Changes to a minibinder against a cupin domain

A phenylalanine on a loop sits in the middle of this site, with binder side chains closing around it from several directions. The target is a cupin type-2 domain-containing protein from the Terrabacteria group, and the binder is a 69-residue helical miniprotein. All structures and all effects of sequence changes described here are computed predictions, not measurements.

Target sequence: MAADEFDQIFPLGEKNDSFAQYFTGQSYLAPLASGSVPVSNVSFEPGCRNNWHVHHGTAGGGDQILMCTAGSGWYQAEGEDAVSMEPGTVVRVPAGTKHWHGAKADSWFSHVAFITPGEDVSNEWLEPVTDEVYGRLPPNGANA

Starting binder: LSLEEMRKMQRLIMKIIEEFPEEFDFNKMNKDIFKNMYRRYKKKHGDDDDFDFDVDDLFEMLIELMMMF

Predicted starting complex, target first:
């Protein structure tokens, strides 16, 4: 399915080529709102996922809220089974959690995201999610 | 900021990073490193109309964008 044929309610935005080192596959980024709580739409082509990473923060900050709005994706925290994300799924990633997310192997995936405000909010990018780890997951289906 | 302004800032940030890809490591990124990249980008590409954004605002936008994935 071509990028302009993926039906979703928020803009696709620009290709994330500048940030490609933090992804396997092609992703897109559309800022939606700025200010004290910035909000963006992020889209992932089939098989695309970000690297393992951690959102840091204190005083309530650094939690990531992910809301799937289209397609089908995966969320996985280190040491846990992957969780399927479908339109309407909301995941709160607590600050300090090593995790990744992205599209299933045969589906596009889009989510809206924001980070809760607080103190010392930052992001740490880690290793890629290998084809070996990713390949164990169902291409389109239930939780791993 | 308007959606148009945010997208212009996003595109400018991406151009700066793509000009110096071996220098971009978000885990080590700070305002001084980004300001140096921006200054060198502007020197090389000088007279583009799109470069009226405050570099501090561009850096804040970079940090925000990297947290959305």
């Amino acid at each position: 399915m071509a990028a302009d044929e993926f039906d979703q309610i928020f803009p696709l935005g620009e290709k994330n080529d500048s940030f490609a080192q933090y992804f396997t596959g092609q992703s897109y980024l559309a800022p939606l709102a700025s200010g004290s709580v910035p909000v963006s739409n992020v889209s992932f082509e089939p098989g695309c996922r970000n690297n393992w990473h951690v959102h840091h923060g204190t005083a309530g900050g650094g939690d990531q809220i992910l809301m799937c709005t289209a397609g089908s994706g995966w969320y996985q925290a280190e040491g846990e089974d992957a969780v399927s994300m479908e339109p309407g799924t909301v995941v709160r990633v607590p600050a300090g959690t090593k995790h990744w997310h992205g599209a299933k192997a045969d589906s596009w995936f889009s989510h809206v995201a924001f980070i809760t405000p607080g103190e010392d909010v930052s992001n740490e990018w880690l290793e890629p999610v290998t084809d070996e780890v990713y390949g164990r997951l169902p291409p389109n289906g239930a939780n791993a | 900021l308007s959606l148009e302004e945010m997208r212009k800032m996003q595109r400018l940030i991406m151009k700066i990073i793509e000009e110096f890809p071996e220098e971009f490591d978000f885990n080590k990124m700070n305002k001084d490193i980004f300001k140096n990249m921006y200054r060198r980008y502007k020197k090389k590409h000088g007279d583009d109309d799109d470069f009226d954004f405050d570099v501090d605002d561009l850096f804040e936008m970079l940090i925000e964008l990297m947290m959305m994935f």

That phenylalanine is target Phe19. The binder's first helix runs past it, from target Pro31 and Ser34 to Glu14 and Ser18. A binder loop then lays Phe24 and Phe26 against a patch of target aromatics, Phe19, Tyr22 and Trp125. The third helix leads in among the target's strands, where the terminal binder residue, Phe69, meets a hydrophobic pocket beside target His53. Each variant is made from the best design so far, the parent, and compared with it.

Met14→Asn, in the first helix, leaves predicted binding about the same. The methionine lies against target Ser18 and Phe19. Asparagine gives up that packing, keeps the backbone hydrogen bond to Ser18 and adds one from its side chain. The trade appears even, and the starting design remains the parent.

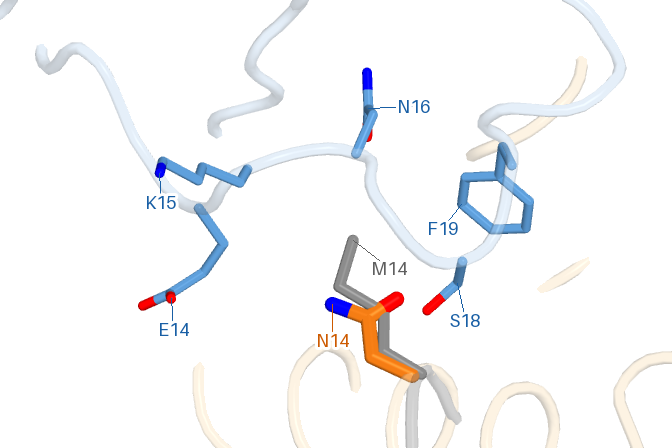
Met14→Asn beside target Lys15, Ser18 and Phe19, with the old side chain gray, the new one orange and target residues blue. The close-ups each come from a single predicted structure, whose polar contacts are dashed; only those that persist from model to model count as bonds in the text.

Gln10→Met/Arg11→Trp is predicted to bind much more weakly. Methionine still reaches target Pro31 but cannot reproduce the glutamine's hydrogen bond to the backbone of target Leu29. Tryptophan loses the arginine's salt bridge with target Glu14 and finds no stable partner. Either polar loss could account for the drop.

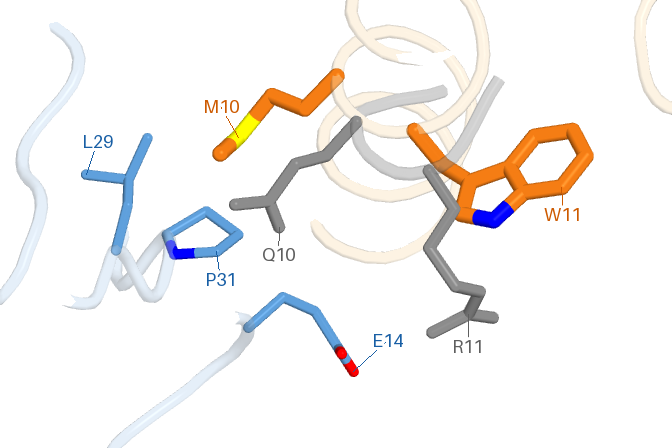
Gln10→Met/Arg11→Trp with target Glu14, Leu29 and Pro31.

Glu64→Met, in the third helix, is expected to hurt. Both side chains rest on target Pro38, so the contacts do not explain the preference for glutamate.

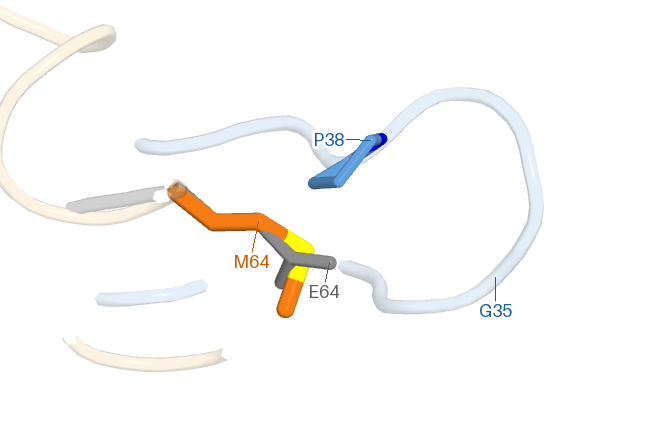
Glu64→Met beside target Gly35 and Pro38.

With Met6→Ser/Ile17→Thr, predicted binding is far weaker. Binder Met6 covers target Pro31, Ala33 and Ser34, whereas the short serine only grazes Ser34. Threonine trades the isoleucine's packing against target Ser18 and Phe19 for a hydrogen bond to Ser18, and binder Met14 loses its packing there too. Stripping nonpolar surface from both ends of the helix probably loosens it.

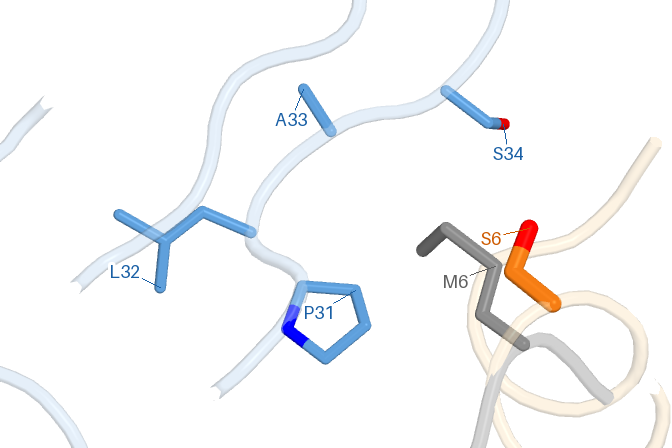
Met6→Ser against the target stretch from Pro31 to Ser34.

Asp25→Met, in the binder's loop, is expected to hurt badly. The aspartate only brushes target Tyr22, and methionine makes no lasting contact. Next door, however, binder Phe24 loses its backbone hydrogen bond to target Gln21 and its packing against Tyr22. The aspartate may help shape the loop, a common role for this residue.

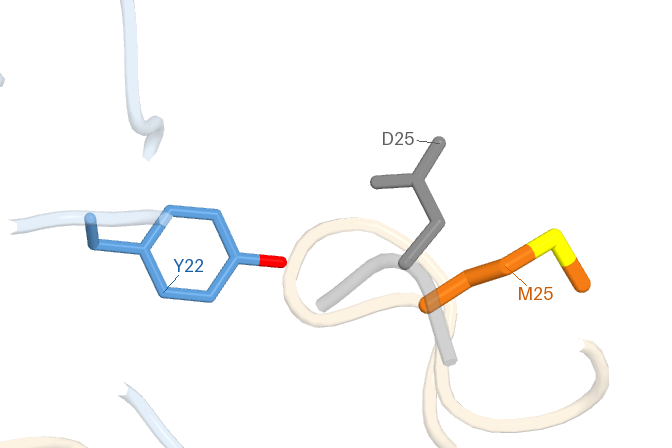
Asp25→Met near target Tyr22.

Glu18→Val, in the first helix, is predicted to bind more tightly. The glutamate hydrogen bonds to target Ser18, while valine leans on target Asp17. Binder Met14 also moves from Ser18 and Phe19 to Asp17, and binder Phe26 and Glu64 pick up target Phe19 and Ser34, respectively. Removing a negative charge near Asp17 plausibly outweighs the lost hydrogen bonds. This variant becomes the parent.

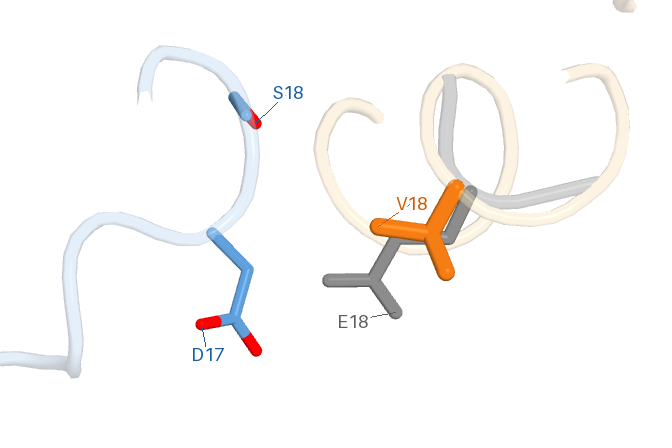
Glu18→Val with target Asp17 and Ser18.

Glu64→Pro/Leu65→Val is expected to hurt a great deal. Proline stays on target Pro38 but lacks the glutamate's contact with target Ser34 and its hydrogen bond to the Gly35 backbone. Valine touches target Phe19 but falls short of Leu29 and Pro31, which leucine reaches. Both replacements also suit a helix poorly, proline especially, so the third helix itself may suffer.

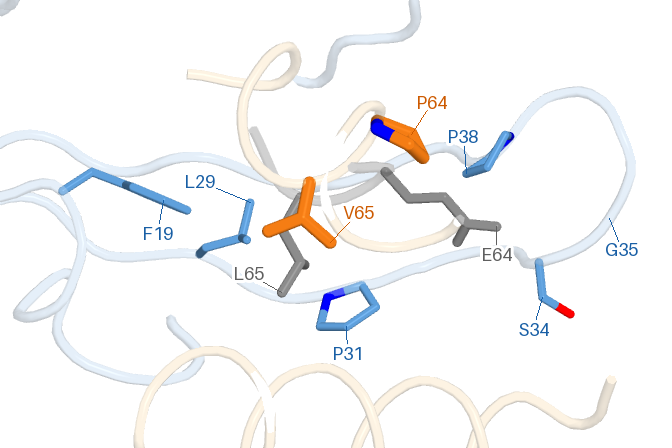
Glu64→Pro/Leu65→Val among target Phe19, Leu29, Pro31, Ser34, Gly35 and Pro38.

For Arg11→Asn/Ile13→Ser, the prediction is much weaker binding. Asparagine, short and neutral, hardly reaches target Glu14, so the salt bridge goes, and binder Gln10 slips off Glu14 as well. Binder Ile13 has little target contact to lose, though serine there could destabilize the helix. The two effects cannot be separated.

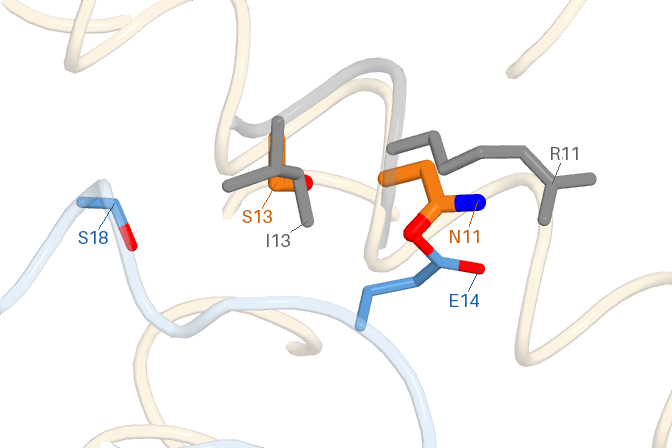
Arg11→Asn/Ile13→Ser with target Glu14 and Ser18.

Gln10→Phe/Met66→Thr is predicted to bind far more weakly. The ring lies against target Glu14, Leu29 and Pro31 but offers no hydrogen bond to the Leu29 backbone. Threonine keeps target Phe19 and loses the methionine's packing and backbone hydrogen bond at target Asn123. Both nonpolar replacements of binder Gln10 fare poorly, which suggests that its amide matters, although each comes with a second change.

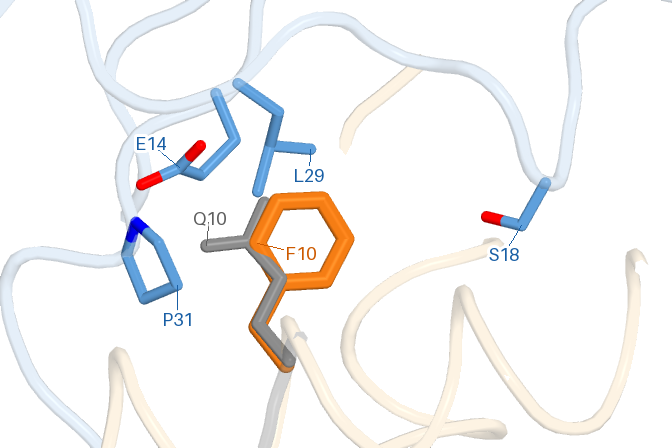
Gln10→Phe beside target Glu14, Leu29 and Pro31.

Asn27→Arg/Glu64→Tyr is expected to hurt severely. In the parent, Asn27 hydrogen bonds to the backbone of target Trp125, and Glu64 to that of target Gly35. The variant cannot be placed reliably on the target, so there are no new contacts to interpret. Bulkier side chains may disrupt those bonds, but that is conjecture.

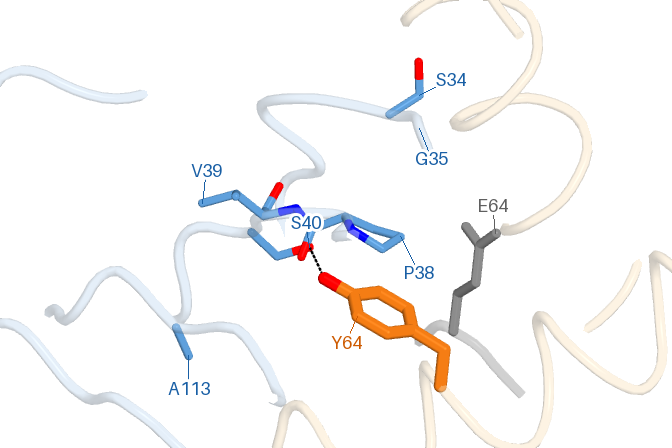
Glu64→Tyr with target Ser34, Gly35 and Pro38.

Leu3→Phe/Asn27→Glu is predicted to bind more weakly. The leucine only skims target Pro31, and phenylalanine settles against target Leu32. Glutamate forfeits the asparagine's hydrogen bond to target Trp125 and brings a negative charge close to target Glu124. That makes it the likelier culprit, despite extra packing by binder Phe24 and Phe26.

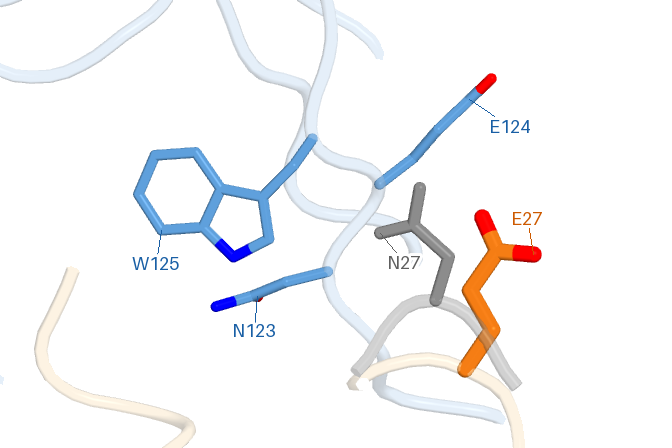
Asn27→Glu beside target Asn123, Glu124 and Trp125.

Arg11→Lys is expected to hurt. Lysine preserves both the packing and the salt bridge with target Glu14, and the only contact lost is a remote one, between binder Glu64 and target Ser34. The contacts offer little explanation, though arginine's broader, longer charged end may fit the carboxylate better.

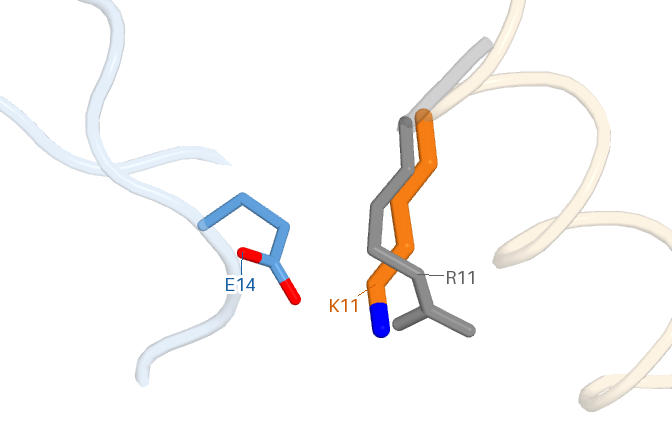
Arg11→Lys with target Glu14.

With Met67→Thr/Met68→Phe, at the end of the third helix, the design is predicted to bind more weakly. Binder position 67 moves from target Val121 and Ser122 to Ile115. The phenylalanine keeps the methionine's contacts with target Leu29, Pro38, Val39 and Ser40 and adds Pro31, but binder Leu65 loses Pro31 and binder Leu62 comes off target Phe19. The ring may be crowding its neighbours, although the threonine could also contribute.

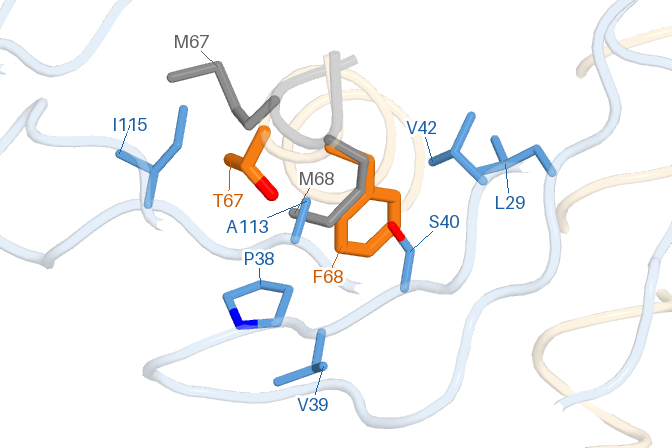
Met67→Thr/Met68→Phe among target Leu29, Pro38, Val39, Ser40 and Ile115.

Met68→Ala/Phe69→Leu is expected to help. Of the methionine's partners, alanine retains only target Ser40. Leucine drops the ring's contact with target Asn16 but occupies the same pocket of Phe19, Phe23, Leu29, Val42 and Trp125. Its backbone still hydrogen bonds to target His53 and His101, with Gln64 taking the place of Asn50. A slimmer terminus may seat more comfortably, though neither change is tested alone. Both pass into the new parent.

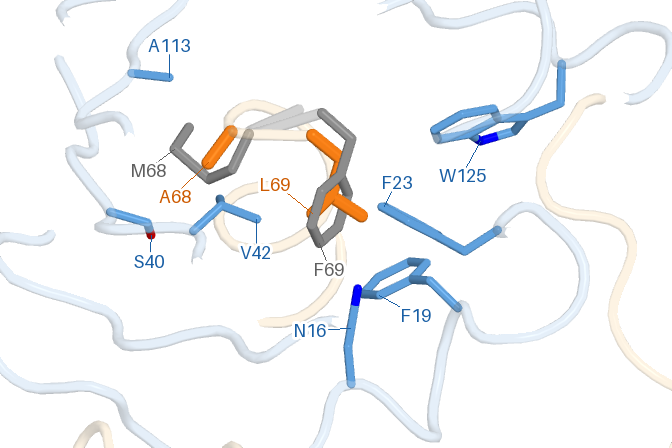
Met68→Ala/Phe69→Leu with target Phe19, Phe23, Ser40, Val42 and Trp125.

Met66→Asn/Met67→Leu makes no appreciable difference to predicted binding. Asparagine stays on target Phe19 but lets go of Asn123, and leucine keeps target Ile115 while swapping Pro38 for Ser122. Backbone hydrogen bonds to target Gln64 and His53 also disappear, perhaps offset by binder Ala68 settling against target Pro38 and Val39. The parent is unchanged.

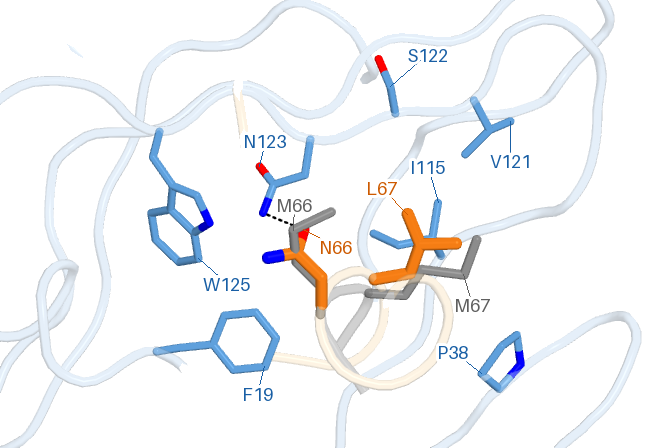
Met66→Asn/Met67→Leu near target Phe19, Pro38, Ile115, Ser122 and Asn123.

Met14→Asn/Pro21→Lys is predicted to bind more tightly. Where methionine simply rests on target Asp17, asparagine keeps that contact and hydrogen bonds to the backbone of target Lys15 and to both the backbone and side chain of Ser18. Lysine scarcely reaches target Gln21, but binder Phe24 and Phe26 gain backbone hydrogen bonds to target Gln21 and Tyr22. Asn14 alone is neutral in the starting design, so it may benefit from the newer setting beside binder Val18, or removing the proline may let the loop settle. Both changes are carried forward.

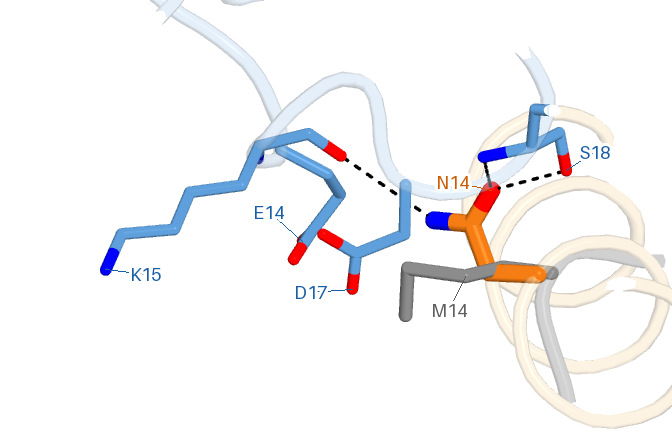
Met14→Asn with target Glu14, Lys15, Asp17 and Ser18.

Leu3→Phe on its own is expected neither to help nor to hurt, and the parent stands. Leucine here lies against target Leu32, while the ring makes only glancing contact with Pro31. This tolerance points to Asn27→Glu as the harmful half of the earlier pair, though the parents differ.

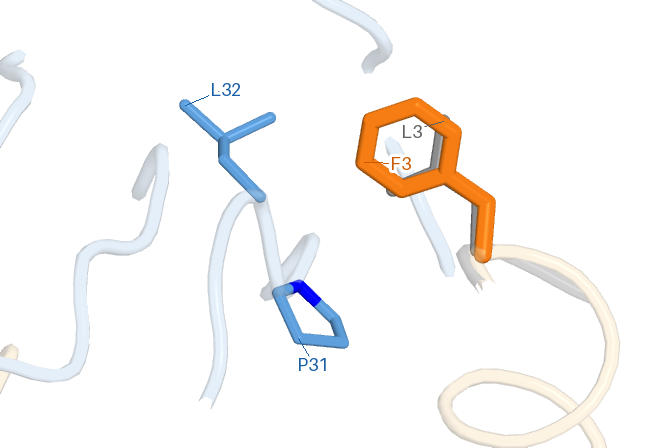
Leu3→Phe beside target Pro31 and Leu32.

Asn14→Arg/Ala68→Ser is predicted to bind about as tightly as the parent and is not kept. Arginine replaces the asparagine's hydrogen bonds with a salt bridge to target Glu14 and still touches Asp17. Serine hydrogen bonds to target Ser40 and adds Pro38 and Val39, while binder Met67 loses its backbone bond to target Gln64. Gains and losses seem to cancel.

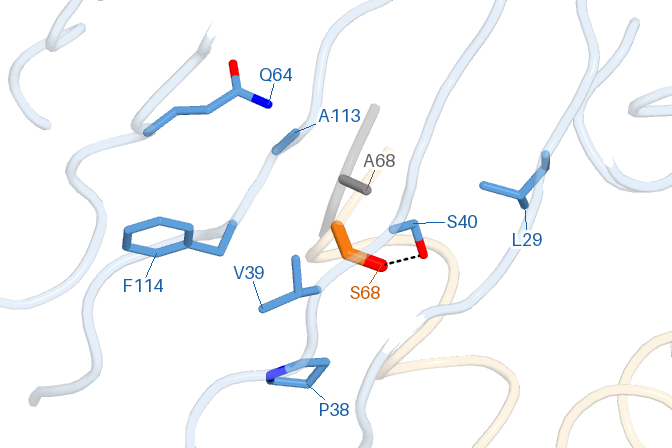
Ala68→Ser with target Pro38, Val39, Ser40 and Gln64.

The best design overall carries Met14→Asn/Glu18→Val/Pro21→Lys/Met68→Ala/Phe69→Leu. It is predicted to bind far more tightly than the starting binder, and its interface is modelled with confidence.

Final binder: LSLEEMRKMQRLINKIIVEFKEEFDFNKMNKDIFKNMYRRYKKKHGDDDDFDFDVDDLFEMLIELMMAL

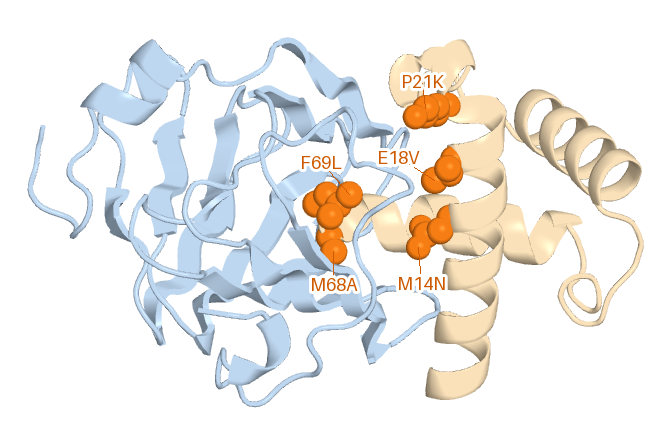
The whole final complex, with the target pale blue, the binder pale orange and the side chains that differ from the start as orange spheres.

Along the binder's first helix, the predictions favor polar groups with specific partners, flanked by nonpolar ones. Gln10 bonds to the backbone of target Leu29, Arg11 pairs with target Glu14, and Asn14 engages target Lys15 and Ser18, although position 14 accepts other solutions. Binder Met6 and Ile17 supply the flanking packing, and position 18, beside target Asp17, does better with valine than with an acid. In the binder's loop, the favored arrangement has Phe24 and Phe26 on the aromatic patch around target Phe19, Asp25 between them despite its slight contact, and Asn27 on the backbone of target Trp125.

At the binder's far end, the predictions favor glutamate at 64, leucines at 62 and 65 over target Phe19, Leu29 and Pro31, and a small residue at 68 followed by leucine at 69, whose side chain fills the hydrophobic pocket while its backbone meets target His53 and His101. Binder positions 3, 66 and 67 allow some latitude. The predictions argue against acids near target Asp17 or Glu124, against replacing binder Arg11 even with lysine, and against trading hydrogen bonds to the target's backbone for hydrophobic bulk. More tentatively, since the evidence comes from paired changes, they also disfavor proline in the third helix and a large ring at binder position 68.